Designing a minibinder against a HicA family toxin

The surface this binder covers lies on a bacterial HicA family toxin from a type II toxin-antitoxin system. It spans strands bearing a hydrophobic patch, a loop with basic residues nearby, and a helix presenting tyrosine, arginine and glutamine.

Target sequence: MPKNIPSLKPKELIKLLEQAGCTFHREGKGDHCLYTREVDGKRRVVPIYMGAREMSPGYVLRIFRQFGFTDEEVESLLS

Starting binder, 75 residues: SKSPSEDLREISEQLMATMREFIREAEREVRRARRRGEPGPEDMVRQLKRWMREERAHYRARIRRLEEEERRRSQ

Co-folded model of the target and the binder:
């Protein structure tokens, strides 16, 4: 399990996702948007809640895992 | 080579699976908070379920239209 996962504001999370190779897909209804990442020829689409003041560490980790990042990759991106 | 409707179907299936995993984890957090006598993320569970319904409807409508167009072109 990755150590020291921070809470993040939505804009901070998006900056990290873009640095890691995820791209904007589209806006969804309500307060969410969709980001995408292609891994091994498969496209992953993950919702990001833009209305949150801050996203908890558990939610942050879950987002990275849904994009297919390993725990080691997550630790590297967040250190 | 995949048709546009097949591409969208794959995206929709992955997104629904992703949202189900988010909902399951959020429900686990609600149970943990309840065991501790603390407030949990019940609002997040409701929001995720609403978003899942909205996204399913979005992709279903798009896929139906593309499949109809593809069938007409195949005739």
């Amino acid at each position: 399990m990755p150590k020291n996962i921070p809470s993040l504001k939505p804009k901070e999370l998006i900056k990290l996702l873009e640095q890691a190779g995820c791209t904007f897909h589209r806006e969804g209804k309500g307060d969410h948007c969709l980001y995408t990442r292609e891994v091994d020829g498969k496209r992953r689409v993950v919702p990001i809640y833009m209305g949150a003041r801050e996203m908890s560490p558990g939610y942050v980790l879950r987002i990275f895992r849904q994009f297919g990042f390993t725990d080691e990759e997550v630790e590297s991106l967040l250190s | 080579s995949k048709s546009p409707s097949e591409d969208l179907r794959e995206i929709s299936e992955q997104l629904m699976a992703t949202m189900r995993e988010f909902i399951r984890e959020a429900e686990r957090e609600v149970r943990r908070a309840r065991r501790r006598g603390e407030p949990g993320p019940e609002d997040m569970v409701r929001q995720l379920k609403r978003w899942m319904r909205e996204e399913r409807a979005h992709y279903r409508a798009r896929i139906r239209r593309l499949e109809e167009e593809e069938r007409r072109r195949s005739q």

All structures and binding effects here are computed predictions, and none has been measured. Each trial makes one or more swaps in the baseline, the best binder so far.

What does E21->D do in binder helix 1, where the glutamate only grazes target Q66? The variant is predicted to bind much more tightly and becomes the baseline. D21 forms a salt bridge with target R62 and a hydrogen bond with Q66, probably because the shorter side chain places its polar end better. Elsewhere, binder L15, E29 and M44 gain contacts with target P47, S56 and Y59, respectively.

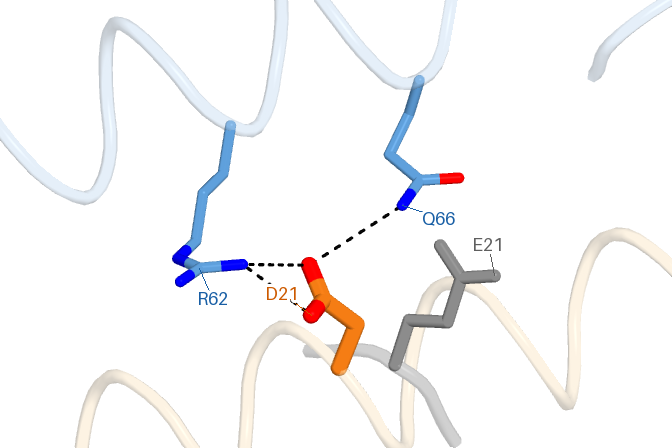
E21->D beside target R62 and Q66, with the old side chain gray, the new one orange and target residues blue. In every panel, a dashed line is a polar contact in that particular model; the discussion ignores those that don't recur across predictions.

How does L15->I + E29->K fare in helix 1? L15 rests on target V45 and P47, while E29 hydrogen-bonds to target S56. The pair is strongly disfavored by the calculation, with no reliable binding arrangement. Either the altered branching or the reversed charge could be responsible.

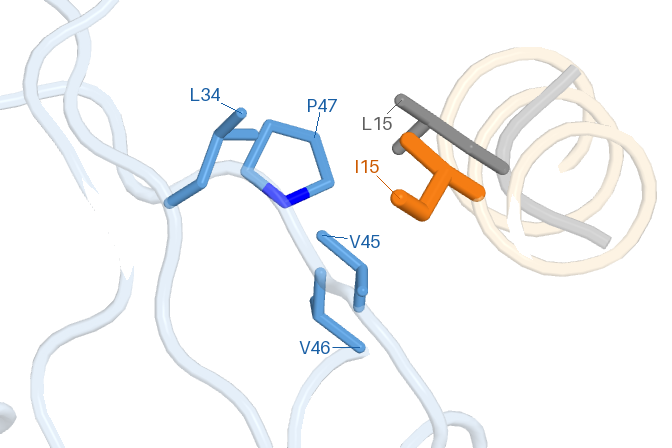
L15->I overlaid on the earlier pose, near target L34, V45, V46 and P47.

What follows from T18->N, where the helix 1 threonine touches and hydrogen-bonds to target Q66? The design is far less likely to bind, by the model, and its position becomes uncertain. Asparagine can also hydrogen-bond, so threonine's shape may matter.

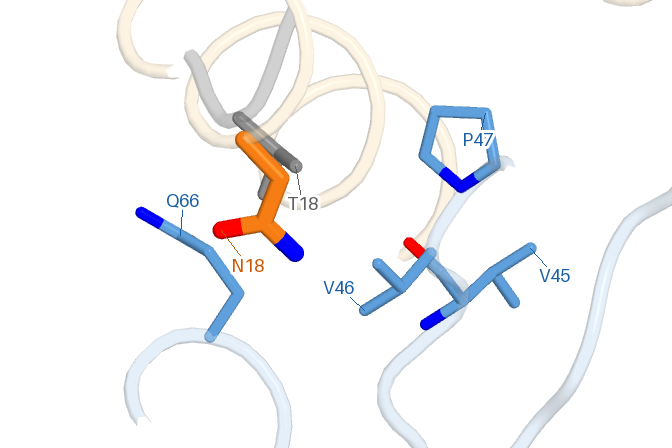
T18->N overlaid on the earlier pose, near target V46 and Q66.

In binder helix 2, E55 forms a salt bridge with target R26 and a hydrogen bond with H32. What does E55->N do? It is predicted to impair binding severely, leaving no dependable pose. A shorter, neutral side chain presumably cannot serve both partners.

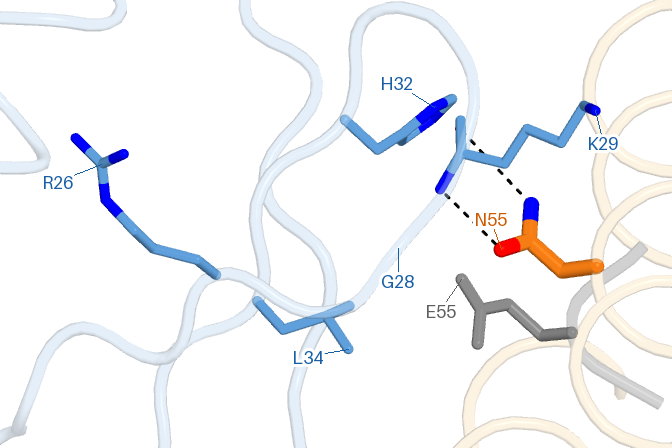
E55->N near target R26, K29 and H32.

What about L15->T + F22->I? L15 contacts target V45 and P47, and F22, also in helix 1, nestles among target V46, P47, Y59, R62, I63 and Q66. Predicted binding is much weaker, with no convincing complex. Both replacements are smaller and beta-branched, which may harm packing or the helix, but their effects cannot be separated.

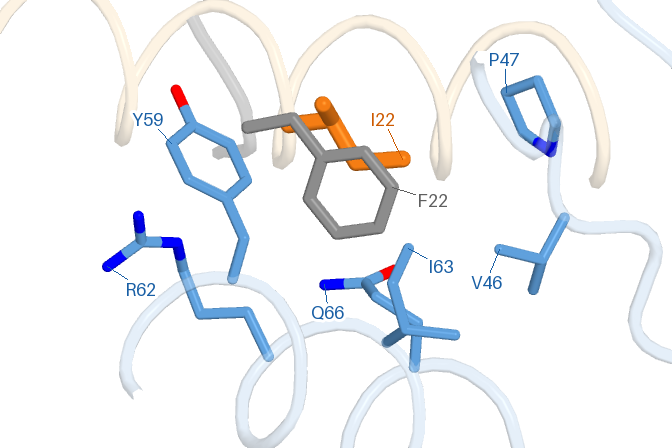
F22->I among target V46, P47, Y59 and I63.

How does W51->S fare, given that this helix 2 tryptophan lies against target D31, H32 and Y49? It is favored by the calculation and joins the baseline. S51 touches and hydrogen-bonds to target H32. Binder E55 gains a hydrogen bond to the target K29 backbone, and binder E25 reaches target Y59, though binder H58 leaves target R26. Less bulk may let the target loop settle closer.

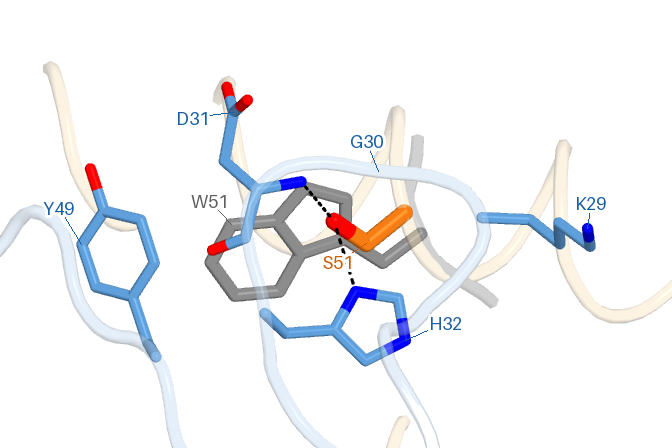
W51->S near target D31, H32 and Y49.

What happens with E29->A, at the glutamate that hydrogen-bonds to target S56? Binding becomes far less likely, by the model, with no trustworthy placement. Alanine cannot make that bond, which suggests the contact matters.

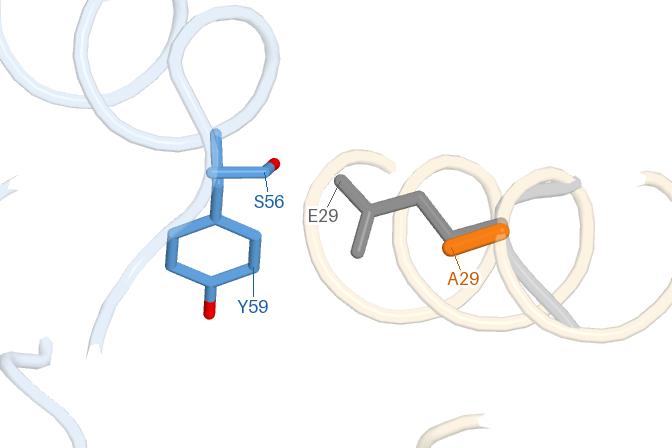
E29->A overlaid on the earlier pose, near target S56 and Y59.

What does F22->L do where the ring sits between the target's V46 and P47 and its helix? It is strongly disfavored by the calculation. The binder adopts a different pose, with L22 against target L61, R62 and R65. In this baseline, leucine apparently does not hold the original arrangement.

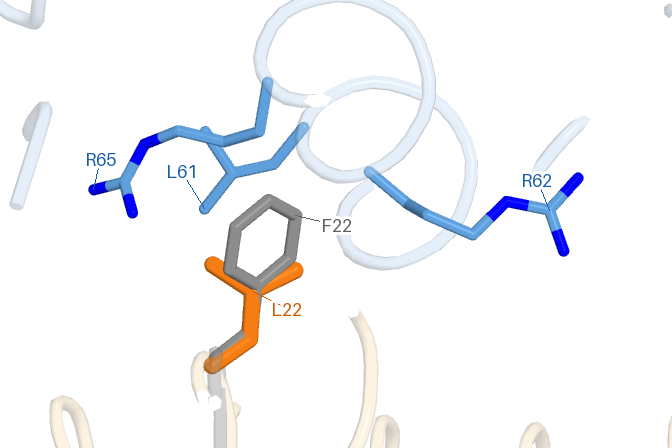
F22->L near target L61, R62 and R65, with the old binder overlaid on the new pose.

Binder D21 now leans on target R62 and pairs with its charge. How does D21->W fare? It is predicted to bind much more weakly, and no clear pose emerges. Tryptophan is probably too bulky for this polar spot.

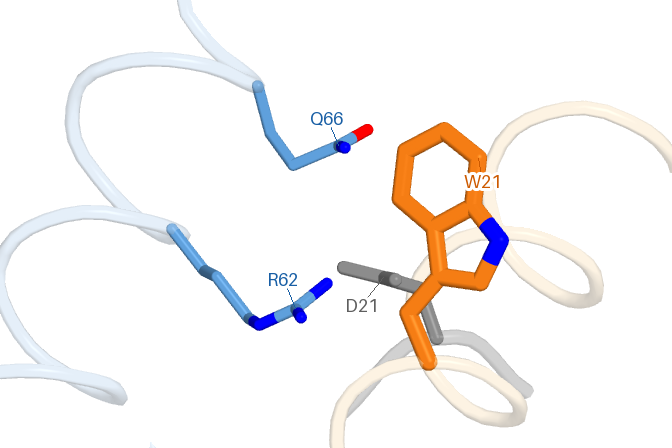
D21->W beside target R62 and Q66.

What comes of T18->Q + F22->P, which replaces a hydrogen-bond partner of target Q66 and the ring beside target P47 and Y59? The pair is predicted to impair binding greatly, with no reliable complex. Proline tends to break helices, although the longer glutamine could also contribute.

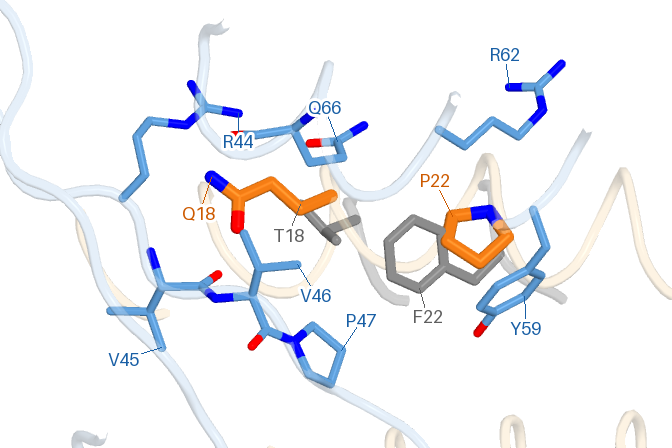
T18->Q + F22->P overlaid on the earlier pose, near target V46, P47, Y59 and Q66.

What does E55->Y do, now that the glutamate engages target R26, K29 and H32? The calculation strongly disfavors it and cannot place the binder with confidence. Like asparagine, tyrosine lacks the negative charge that this basic patch seems to prefer.

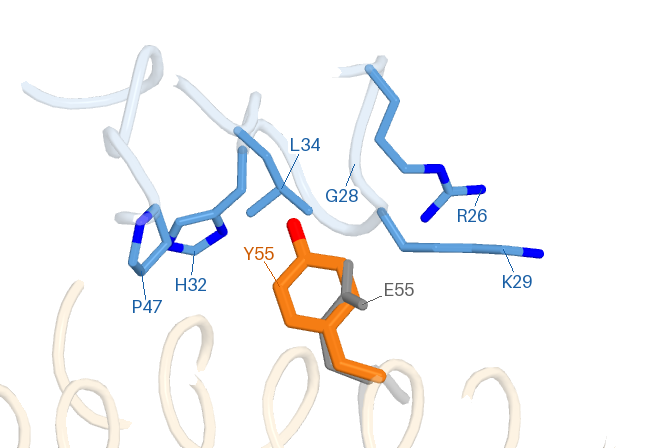
E55->Y near target R26, K29 and H32.

Binder D43, in helix 2, has no consistent target contact. What follows from D43->G? The variant is far less likely to bind, by the model, and lacks a settled pose. The baseline's contacts do not explain this, though glycine may destabilize the helix.

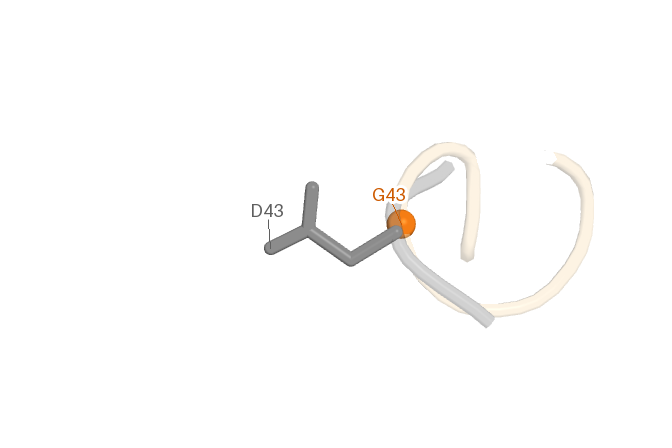
D43->G, with no target residue close enough to draw.

How does F22->L + H58->Y fare? F22 occupies the hollow around target P47 and Y59, and H58 in helix 2 touches target K29. The pair is predicted to improve binding and becomes the baseline. L22 contacts target P47, Y59, R62 and I63, Y58 lies against target R26 and K29, and binder T18 gains target V46. Since F22->L alone is strongly disfavored in the same background, tyrosine appears to make leucine workable, perhaps by anchoring helix 2. H58->Y alone is untested.

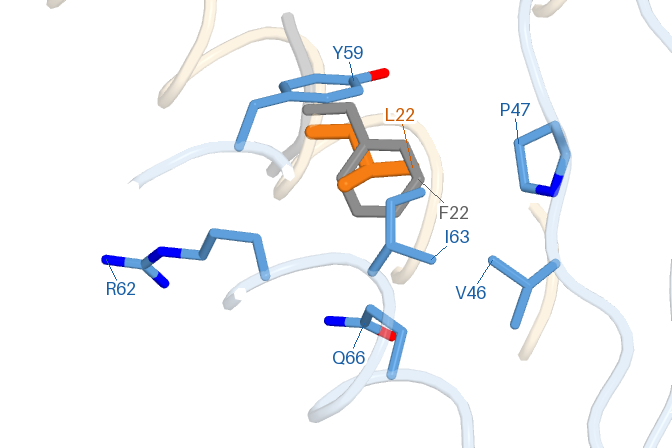
F22->L among target P47, Y59, R62 and I63.

What about D21->S, where aspartate bonds to target R62 and Q66? Predicted binding is about unchanged, and the baseline keeps D21. Serine retains the Q66 hydrogen bond without the salt bridge, suggesting that being short and polar matters more here than charge.

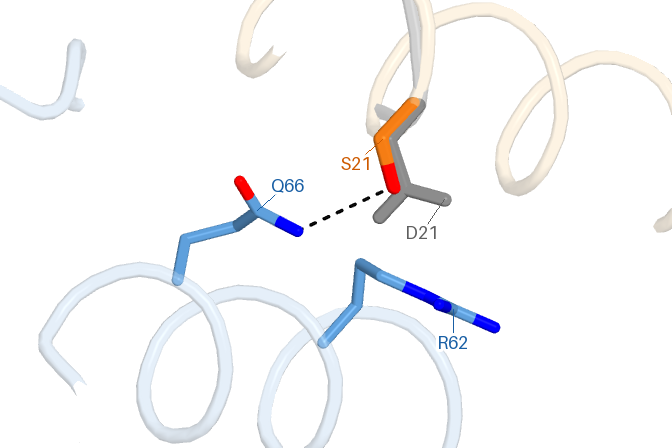
D21->S beside target R62 and Q66.

What does A26->F do in helix 1, where alanine just brushes target Y59? It is predicted to bind much more weakly. F26 reaches Y59 and new contacts appear elsewhere, but binder M44 and L48 lose that tyrosine and binder L22 loses target R62. The ring may displace better packing.

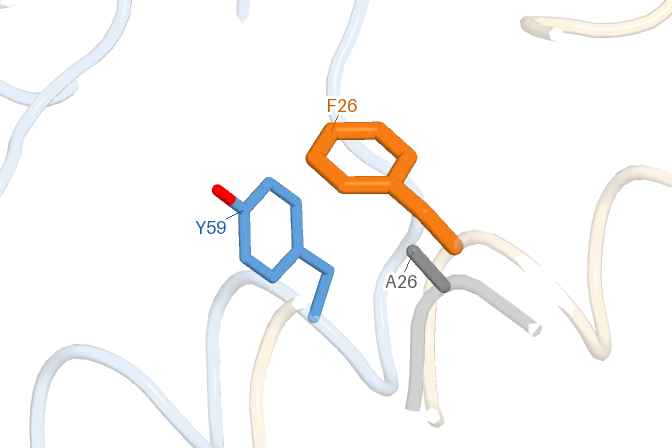
A26->F beside target Y59.

How does T18->S fare, with threonine touching target V46 and hydrogen-bonding to Q66? It is heavily disfavored by the calculation, leaving the pose unresolved. Serine keeps the hydroxyl, so threonine's methyl group probably supplies important packing.

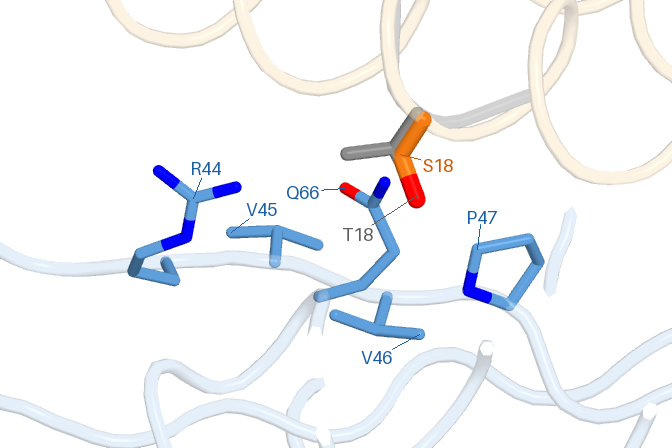
T18->S overlaid on the earlier pose, near target V46 and Q66.

What happens with L15->W, where leucine rests on target V45? It is predicted to impair binding sharply. W15 still touches V45 and some contacts form elsewhere, but binder E55 loses its hold on target H32. The large ring may shift the binder enough to disturb helix 2.

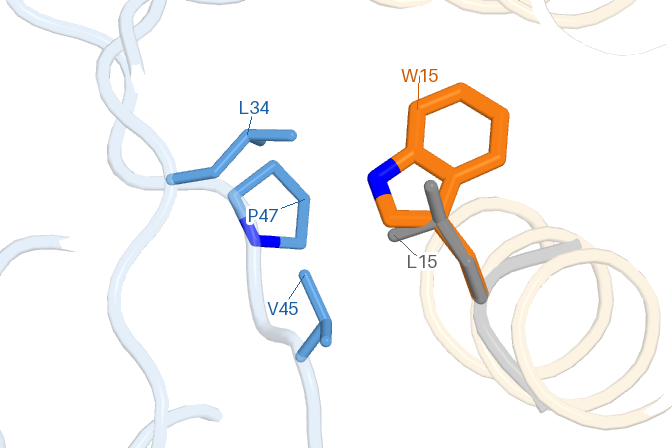
L15->W near target L34, V45 and P47.

What does E25->F + E54->R do? E25 in helix 1 lies against target G58, Y59 and R62, forming a salt bridge with the arginine, while E54 in helix 2 touches target K29. Predicted binding stays about level, so the baseline stands. Both new residues keep the packing partners, while the salt bridge and binder L48's contact with target Y59 disappear. Packing may matter more than charge here, or the swaps may offset each other.

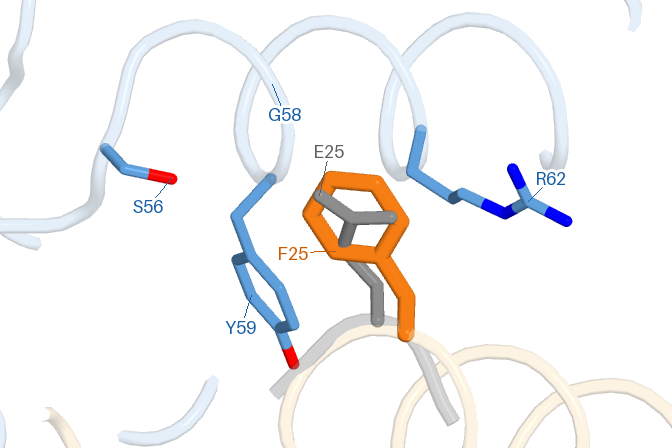
E25->F near target S56, G58, Y59 and R62.

The best design overall carries E21->D + F22->L + W51->S + H58->Y. It has a confidently modelled interface and is predicted to bind much more tightly than the start.

Final sequence: SKSPSEDLREISEQLMATMRDLIREAEREVRRARRRGEPGPEDMVRQLKRSMREERAYYRARIRRLEEEERRRSQ

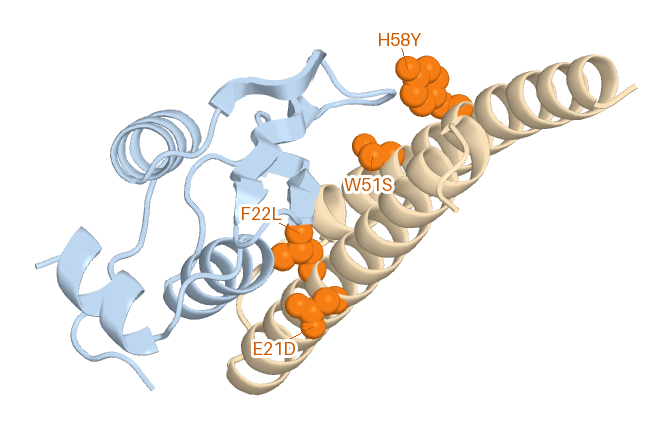
The final complex, with the target pale blue, the binder pale orange and side chains that differ from the start as orange spheres.

On binder helix 1, the predictions favor leucine at 15 against target V45, threonine at 18 against target V46 and Q66, a short polar residue at 21, and glutamate at 29 for target S56. Position 22 suits a hydrophobic side chain between the target's strand and helix, either phenylalanine or leucine accompanied by binder Y58.

On helix 2, they favor serine over tryptophan at 51 beside target H32, with glutamate at 55 and tyrosine at 58 facing target R26 and K29. They argue against large aromatic rings at binder positions 15, 21 and 26, against even conservative swaps at 18, and probably against glycine or proline within the helices.